# Point mutations in a minibinder against a Cse2-family protein

The target was a bacterial CRISPR-associated protein of the Cse2 family.

Target sequence: MTKENDFMELYQAWKSLPNGSKAELRRCTKPDDLLEVPAFYRLFGGRGEKEWQKKAYQRLIFCLPCIEHTEQKISLGAALAGGRKGERPAVSESRMIQVIRNQTPNDMIQLRRILKQVEPKVHWPLMAKQLWYWDYNERSKRDLLEDFFINQSDK

Starting binder sequence: SLSKREILEILRELLRKAKEDPGKRREYVEIALRDIGKQVRKINHLELESEEEIAIADAAVSALYEFEQMAKQ

Computed backbone of the complex, before any changes:
Amino acid sequence: MTKENDFMELYQAWKSLPNGSKAELRRCTKPDDLLEVPAFYRLFGGRGEKEWQKKAYQRLIFCLPCIEHTEQKISLGAALAGGRKGERPAVSESRMIQVIRNQTPNDMIQLRRILKQVEPKVHWPLMAKQLWYWDYNERSKRDLLEDFFINQSDK
Amino acid sequence: SLSKREILEILRELLRKAKEDPGKRREYVEIALRDIGKQVRKINHLELESEEEIAIADAAVSALYEFEQMAKQ
Repeated sequence: MTKENDFMELYQAWKSLPNGSKAELRRCTKPDDLLEVPAFYRLFGGRGEKEWQKKAYQRLIFCLPCIEHTEQKISLGAALAGGRKGERPAVSESRMIQVIRNQTPNDMIQLRRILKQVEPKVHWPLMAKQLWYWDYNERSKRDLLEDFFINQSDK
Repeated sequence: SLSKREILEILRELLRKAKEDPGKRREYVEIALRDIGKQVRKINHLELESEEEIAIADAAVSALYEFEQMAKQ
């Protein structure tokens, strides 16, 4: 669909950035840091007509440098729960709960720290939809936690 | 429960009434944020696959955002 194509175009634009621009984005520690980064505006490209949509693009671009896209339909919660049988989980249950308990922007800051540590393989269009509605949807945080717990391989 | 399209149409009607009737503006804002806002926040975003469904959901969020701005003024 057109929206999913837009999310994938954003992903491809990120992948195509020069290494210096990628480094600028990776150094951000909170969503609003992006507003001072030239590479953000190259990816943003005037997308989002409404202020809430511009904030949504901040969430997307804030998290995007820390994930790898897979065509396999793996949700973010499932990807963060993933581990080979017999391996320790990369993310503790308490860290996942901290994301849910925090409000904007701290929820995104905590999530981004987890993403930077794990560098999960995730189906980006699914994750992007989750982040797109993050501030306006009860299910974004609930689904993240549910998918994480349901998919823990070592429990 | 209300469909995504019904949610959007209610929000648009409330927004129109809030702009046309300043004396009841607070009442319309409260209904939108409290009652209809809950419906918007329960939309299952993972099931939004068609372009039309996504546009409806985005329009509903946009309308809700306008009410949030009205409440801060």

All structures and binding effects described here were predicted by computation, and none was measured.

Round 1. Ala57→Met, in the binder's third helix, was predicted to be neutral. Alanine had no stable contact with the target, whereas methionine reached target Tyr133. Binder His45 meanwhile left that ring and met target Asp143, so the new contact may simply have replaced an old one. The starting design remained the current lead.

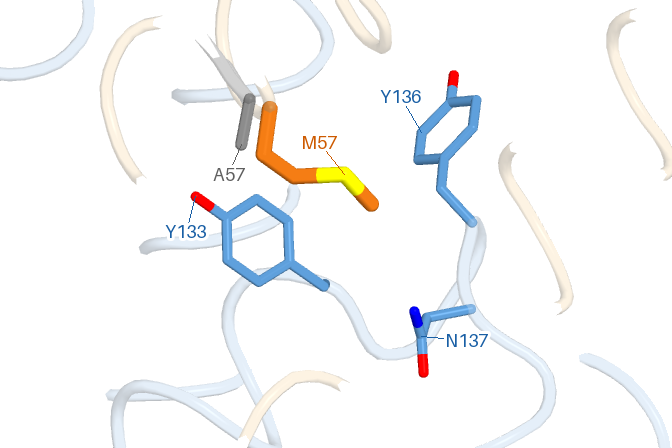
Ala57→Met beside target Tyr133, Tyr136 and Asn137, with the old side chain in gray, the new one in orange and target residues in blue. In every panel, a dashed line is a polar contact in that particular model; the text counts only contacts that most of the models share.

Round 2. Val61→Ile, also in helix 3, scored far above the starting design and became the current lead. Valine rested against target Trp52 and Tyr136; isoleucine kept both and also reached Tyr133. Its extra carbon probably filled space among these aromatic rings while preserving valine's branched, nonpolar shape.

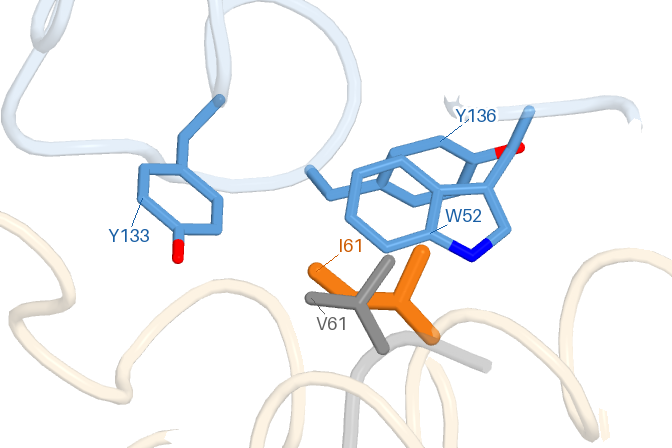
Val61→Ile with target Trp52, Tyr133 and Tyr136.

Round 3. Ile54→Ser, earlier in the same helix, was predicted to be deleterious and was discarded. Isoleucine only grazed target Tyr133, while serine lay against target Lys3. Binder Glu51 gained a hydrogen bond to the backbone of target Met1, but binder Leu46 lost its backbone hydrogen bond to target Lys129, and binder Glu68 its packing with target Tyr136. These indirect losses may have outweighed the gains.

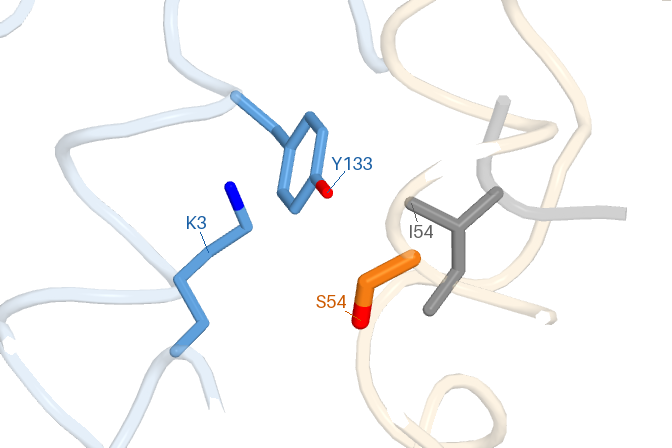
Ile54→Ser with target Lys3 and Tyr133.

Round 4. Leu48→Phe, in the binder loop between helices 2 and 3, scored below the current lead and was dropped. Leucine made marginal contact with target Lys129, and phenylalanine found no lasting partner. The rigid ring may have fitted the loop poorly, although so small a change in contacts explained little.

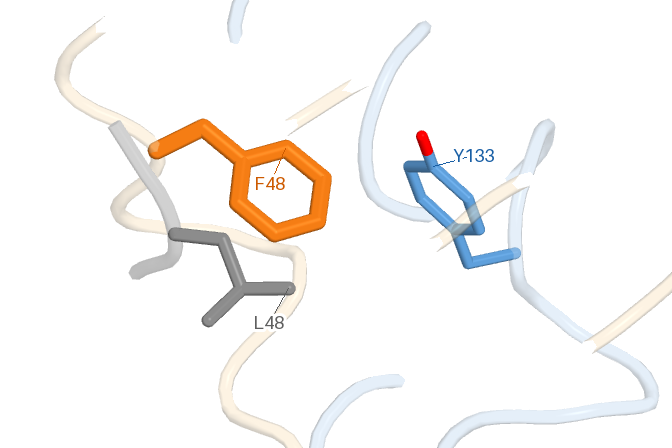
Leu48→Phe with target Tyr133.

Round 5. His45→Glu, in the same loop, was predicted to be strongly deleterious, so histidine stayed. Histidine sat against target Tyr133 and Asn137, whereas glutamate contacted target Arg139 without forming a salt bridge. Binder Asn44 took over histidine's partners, and binder Arg41 lost hydrogen bonds to the backbone of target Asp135 and Glu138. Replacing a ring with a carboxylate apparently shifted the loop into a poorer arrangement.

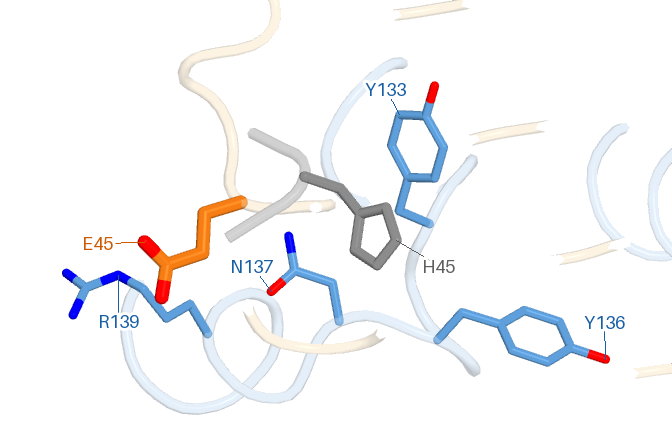
His45→Glu with target Tyr133, Tyr136, Asn137 and Arg139.

Round 6. With His45→Thr, the design scored below the current lead and was set aside. Threonine retained target Tyr133 and Asn137 as partners, and binder Asp58 gained packing with that tyrosine, so the contacts did not account for the decline. A small branched side chain may cover this surface less well than a flat ring.

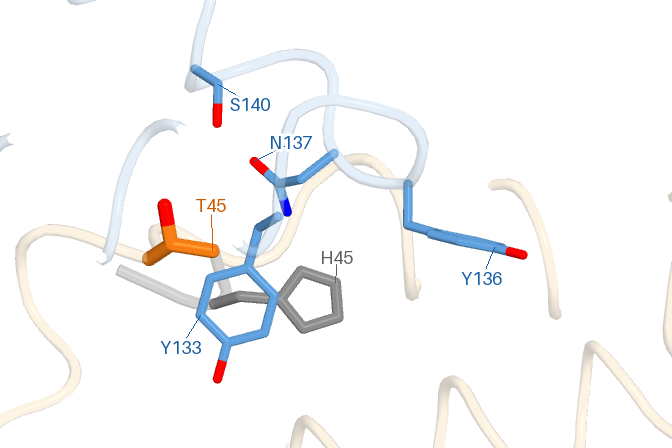
His45→Thr with target Tyr133, Tyr136, Asn137 and Ser140.

Round 7. The loop mutation Asn44→Asp was predicted to be neutral and was not adopted. Asparagine brushed target Asn137 and Arg139, and aspartate brushed only the arginine. No salt bridge formed despite the opposite charges, suggesting that this side chain was too peripheral to benefit.

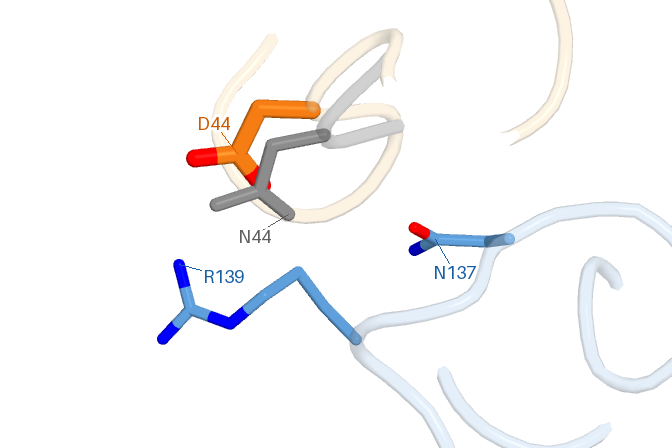
Asn44→Asp with target Asn137 and Arg139.

Round 8. His45→Tyr was predicted to be beneficial and joined Ile61 in the current lead. Tyrosine preserved the contacts with target Tyr133 and Asn137 and extended to Tyr136. Its longer ring probably helped by spanning the same target tyrosines that binder Ile61 touched. Among other adjustments, binder Lys42 met target Glu138, and binder Leu46 exchanged target Arg139 for Asp143.

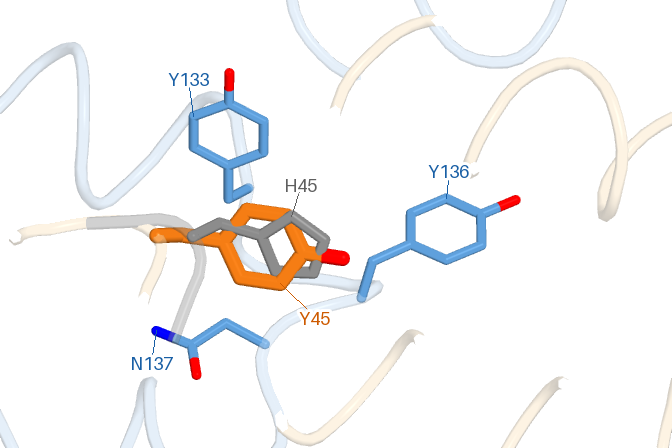
His45→Tyr with target Tyr133, Tyr136 and Asn137.

Round 9. Tyr45→Trp scored far below the current lead and was rejected. Tryptophan still lay against target Tyr133 and Asn137 but missed Tyr136, and binder Glu51 lost its hydrogen bonds to the backbone of target Met1 and Thr2. Aromatic character alone seemed insufficient, perhaps because the wider double ring could not sit as tyrosine did.

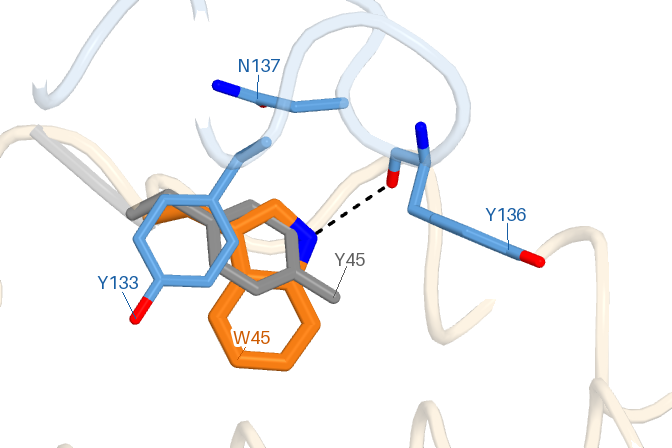
Tyr45→Trp with target Tyr133, Tyr136 and Asn137.

Round 10. For Tyr45→Val, the predicted effect was strongly deleterious, and tyrosine was retained. Valine touched target Tyr133 and Asn137 but not Tyr136, which also lost contact with binder Arg41 and Leu64. New backbone hydrogen bonds from binder Arg41 and Ile43 to target Asn137 apparently could not make up for leaving that ring less covered.

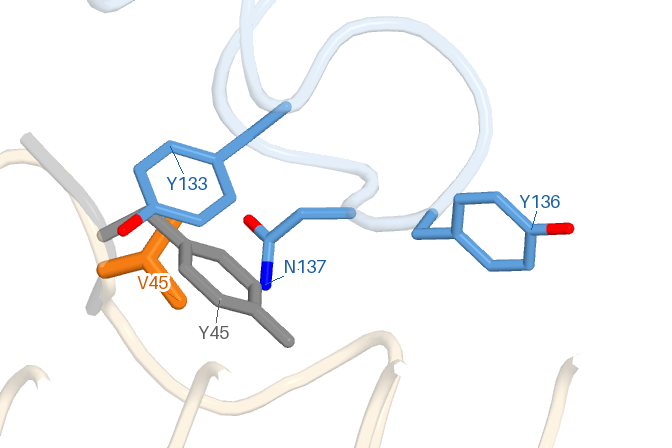
Tyr45→Val with target Tyr133, Tyr136 and Asn137.

Round 11. Lys42→Asn, in helix 2, scored about level with the current lead, which stayed unchanged. Lysine lay along target Glu138, whereas the shorter asparagine scarcely reached it. The hydrogen bond from binder Glu51 to the backbone of target Met1 also disappeared. Neither interaction appeared to contribute much.

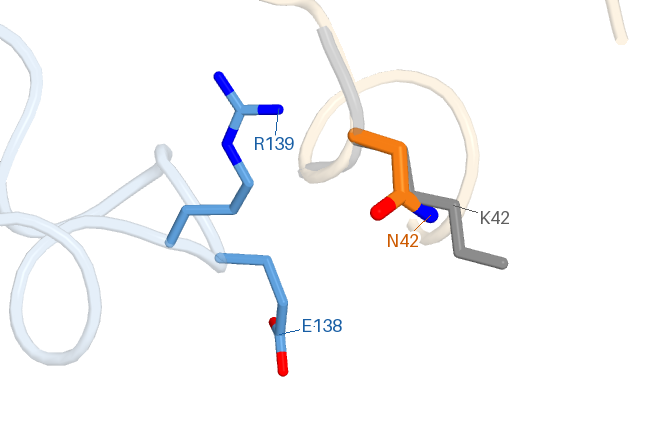
Lys42→Asn with target Glu138 and Arg139.

Round 12. Leu48→Glu was predicted to be deleterious and was not kept. In the current lead, leucine leaned on target Tyr133 and made a backbone hydrogen bond to target Lys129. Glutamate lost both and came close to the like charge of target Glu4, while binder Leu46 lost its own bond to that lysine. Lost nonpolar packing, compounded by repulsion, was a plausible cause.

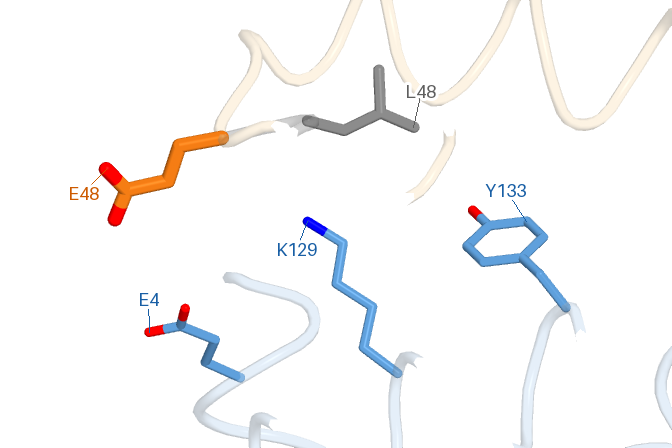
Leu48→Glu with target Glu4, Lys129 and Tyr133.

Round 13. Leu48→His also scored below the current lead, leaving leucine in place. Histidine gave up leucine's packing and backbone hydrogen bond for a faint contact with target Lys129, and binder Leu46 parted from target Gln130 and Asp143. Together with the phenylalanine and glutamate results, this suggested that an aliphatic side chain seated the loop best.

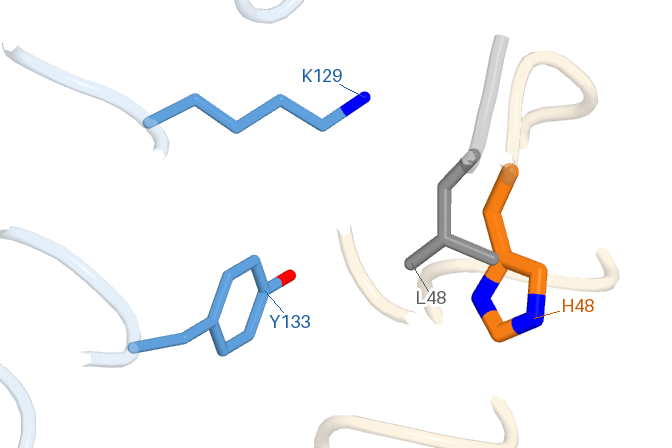
Leu48→His with target Lys129 and Tyr133.

Round 14. Ser62→Val, in helix 3, was predicted to be strongly deleterious and was discarded. Serine touched target Lys50 and hydrogen-bonded to target Trp52. Valine contacted both but had no hydroxyl to make the bond, and packing with target Thr2, Glu138 and Asp143 was lost elsewhere. The missing bond and the added bulk may both have contributed.

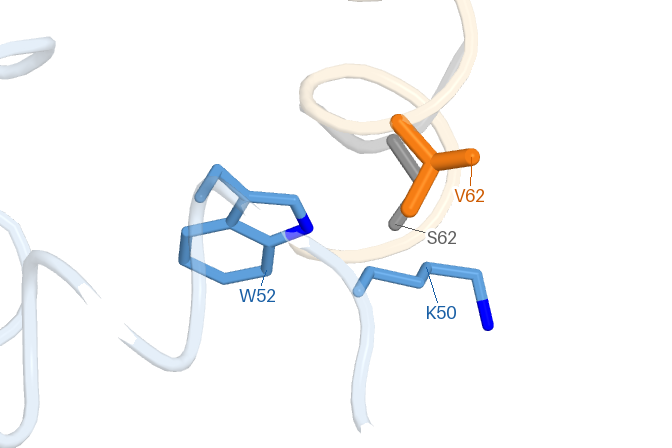
Ser62→Val with target Lys50 and Trp52.

Round 15. Asp58→Thr, a helical turn away, was predicted to be neutral and was not carried forward. Aspartate formed a salt bridge with target Lys3, hydrogen-bonded to target Tyr133, and lay against that ring and target Trp52. Threonine kept only the tryptophan contact. Binder Glu51 took up a salt bridge with target Lys3, which may have offset the losses.

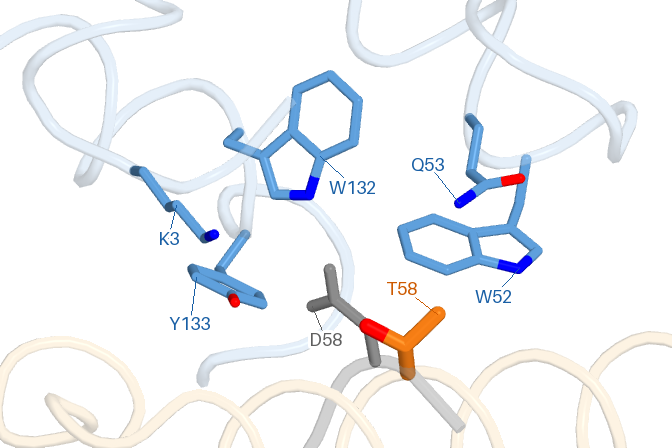
Asp58→Thr with target Lys3, Trp52, Gln53, Trp132 and Tyr133.

Round 16. Tyr45→Ile scored below the current lead and was dropped. Isoleucine kept target Tyr133 and Asn137, added Arg139 and made a backbone hydrogen bond to Lys129, but it lost Tyr136. Binder Leu46 also detached from target Lys129. As with tryptophan and valine, failure to reach target Tyr136 was a likely part of the cost.

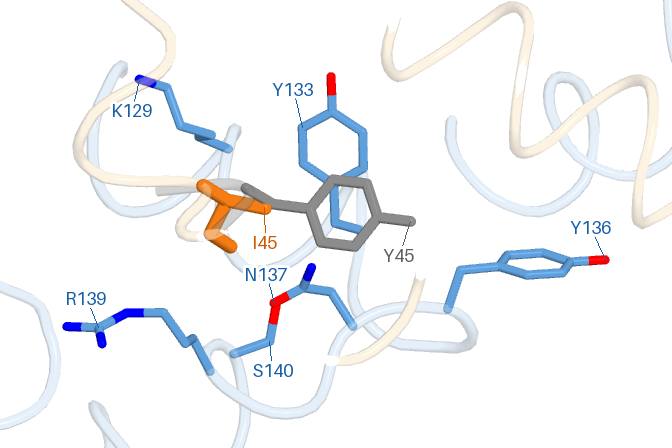
Tyr45→Ile with target Lys129, Tyr133, Tyr136, Asn137, Arg139 and Ser140.

Round 17. Ile61→Thr scored far below the current lead and was rejected. Like the original valine, threonine touched target Trp52 and Tyr136 without reaching Tyr133. Binder Tyr45 also lost target Asn137, and binder Leu46 lost target Lys129, although other contacts formed nearby. A shorter, polar side chain probably suited the space among the aromatic rings poorly.

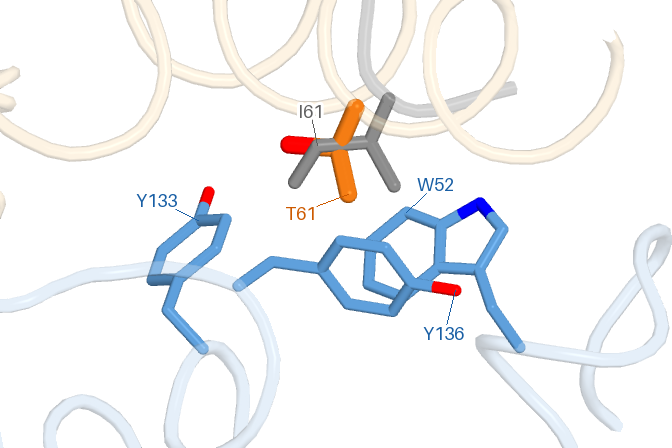
Ile61→Thr with target Trp52, Tyr133 and Tyr136.

The best design overall carried Val61→Ile and His45→Tyr. It scored far above the starting design, and its interface was predicted with confidence.

Final binder sequence: SLSKREILEILRELLRKAKEDPGKRREYVEIALRDIGKQVRKINYLELESEEEIAIADAAISALYEFEQMAKQ

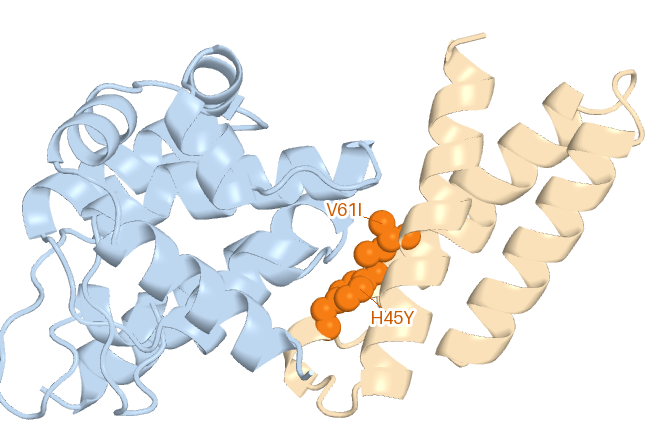
The final complex, with the target in pale blue, the binder in pale orange and the mutated side chains Tyr45 and Ile61 as orange spheres.

The predictions favored a binder that fitted closely against target Trp52, Tyr133 and Tyr136. Binder position 61 did best with a nonpolar side chain long enough to reach all these rings, as isoleucine was. Position 45 favored tyrosine, the only residue tried there that spanned both target tyrosines. Position 62 favored a small hydrogen-bonding serine facing target Trp52, position 48 an aliphatic leucine beside target Lys129 and Tyr133, and position 54 isoleucine over serine. Binder Arg41, Leu46, Glu51, Leu64, Tyr65 and Glu68 also lined the modelled interface but were never mutated, while positions 42, 44, 57 and 58 each tolerated the one replacement tried.

The predictions argued against acidic, β-branched or oversized residues at binder position 45, rings or negative charge at 48, shorter or polar side chains at 61, and branched nonpolar bulk at 62. New contacts at the edges generally did not compensate for a poorer fit against the target's aromatic patch.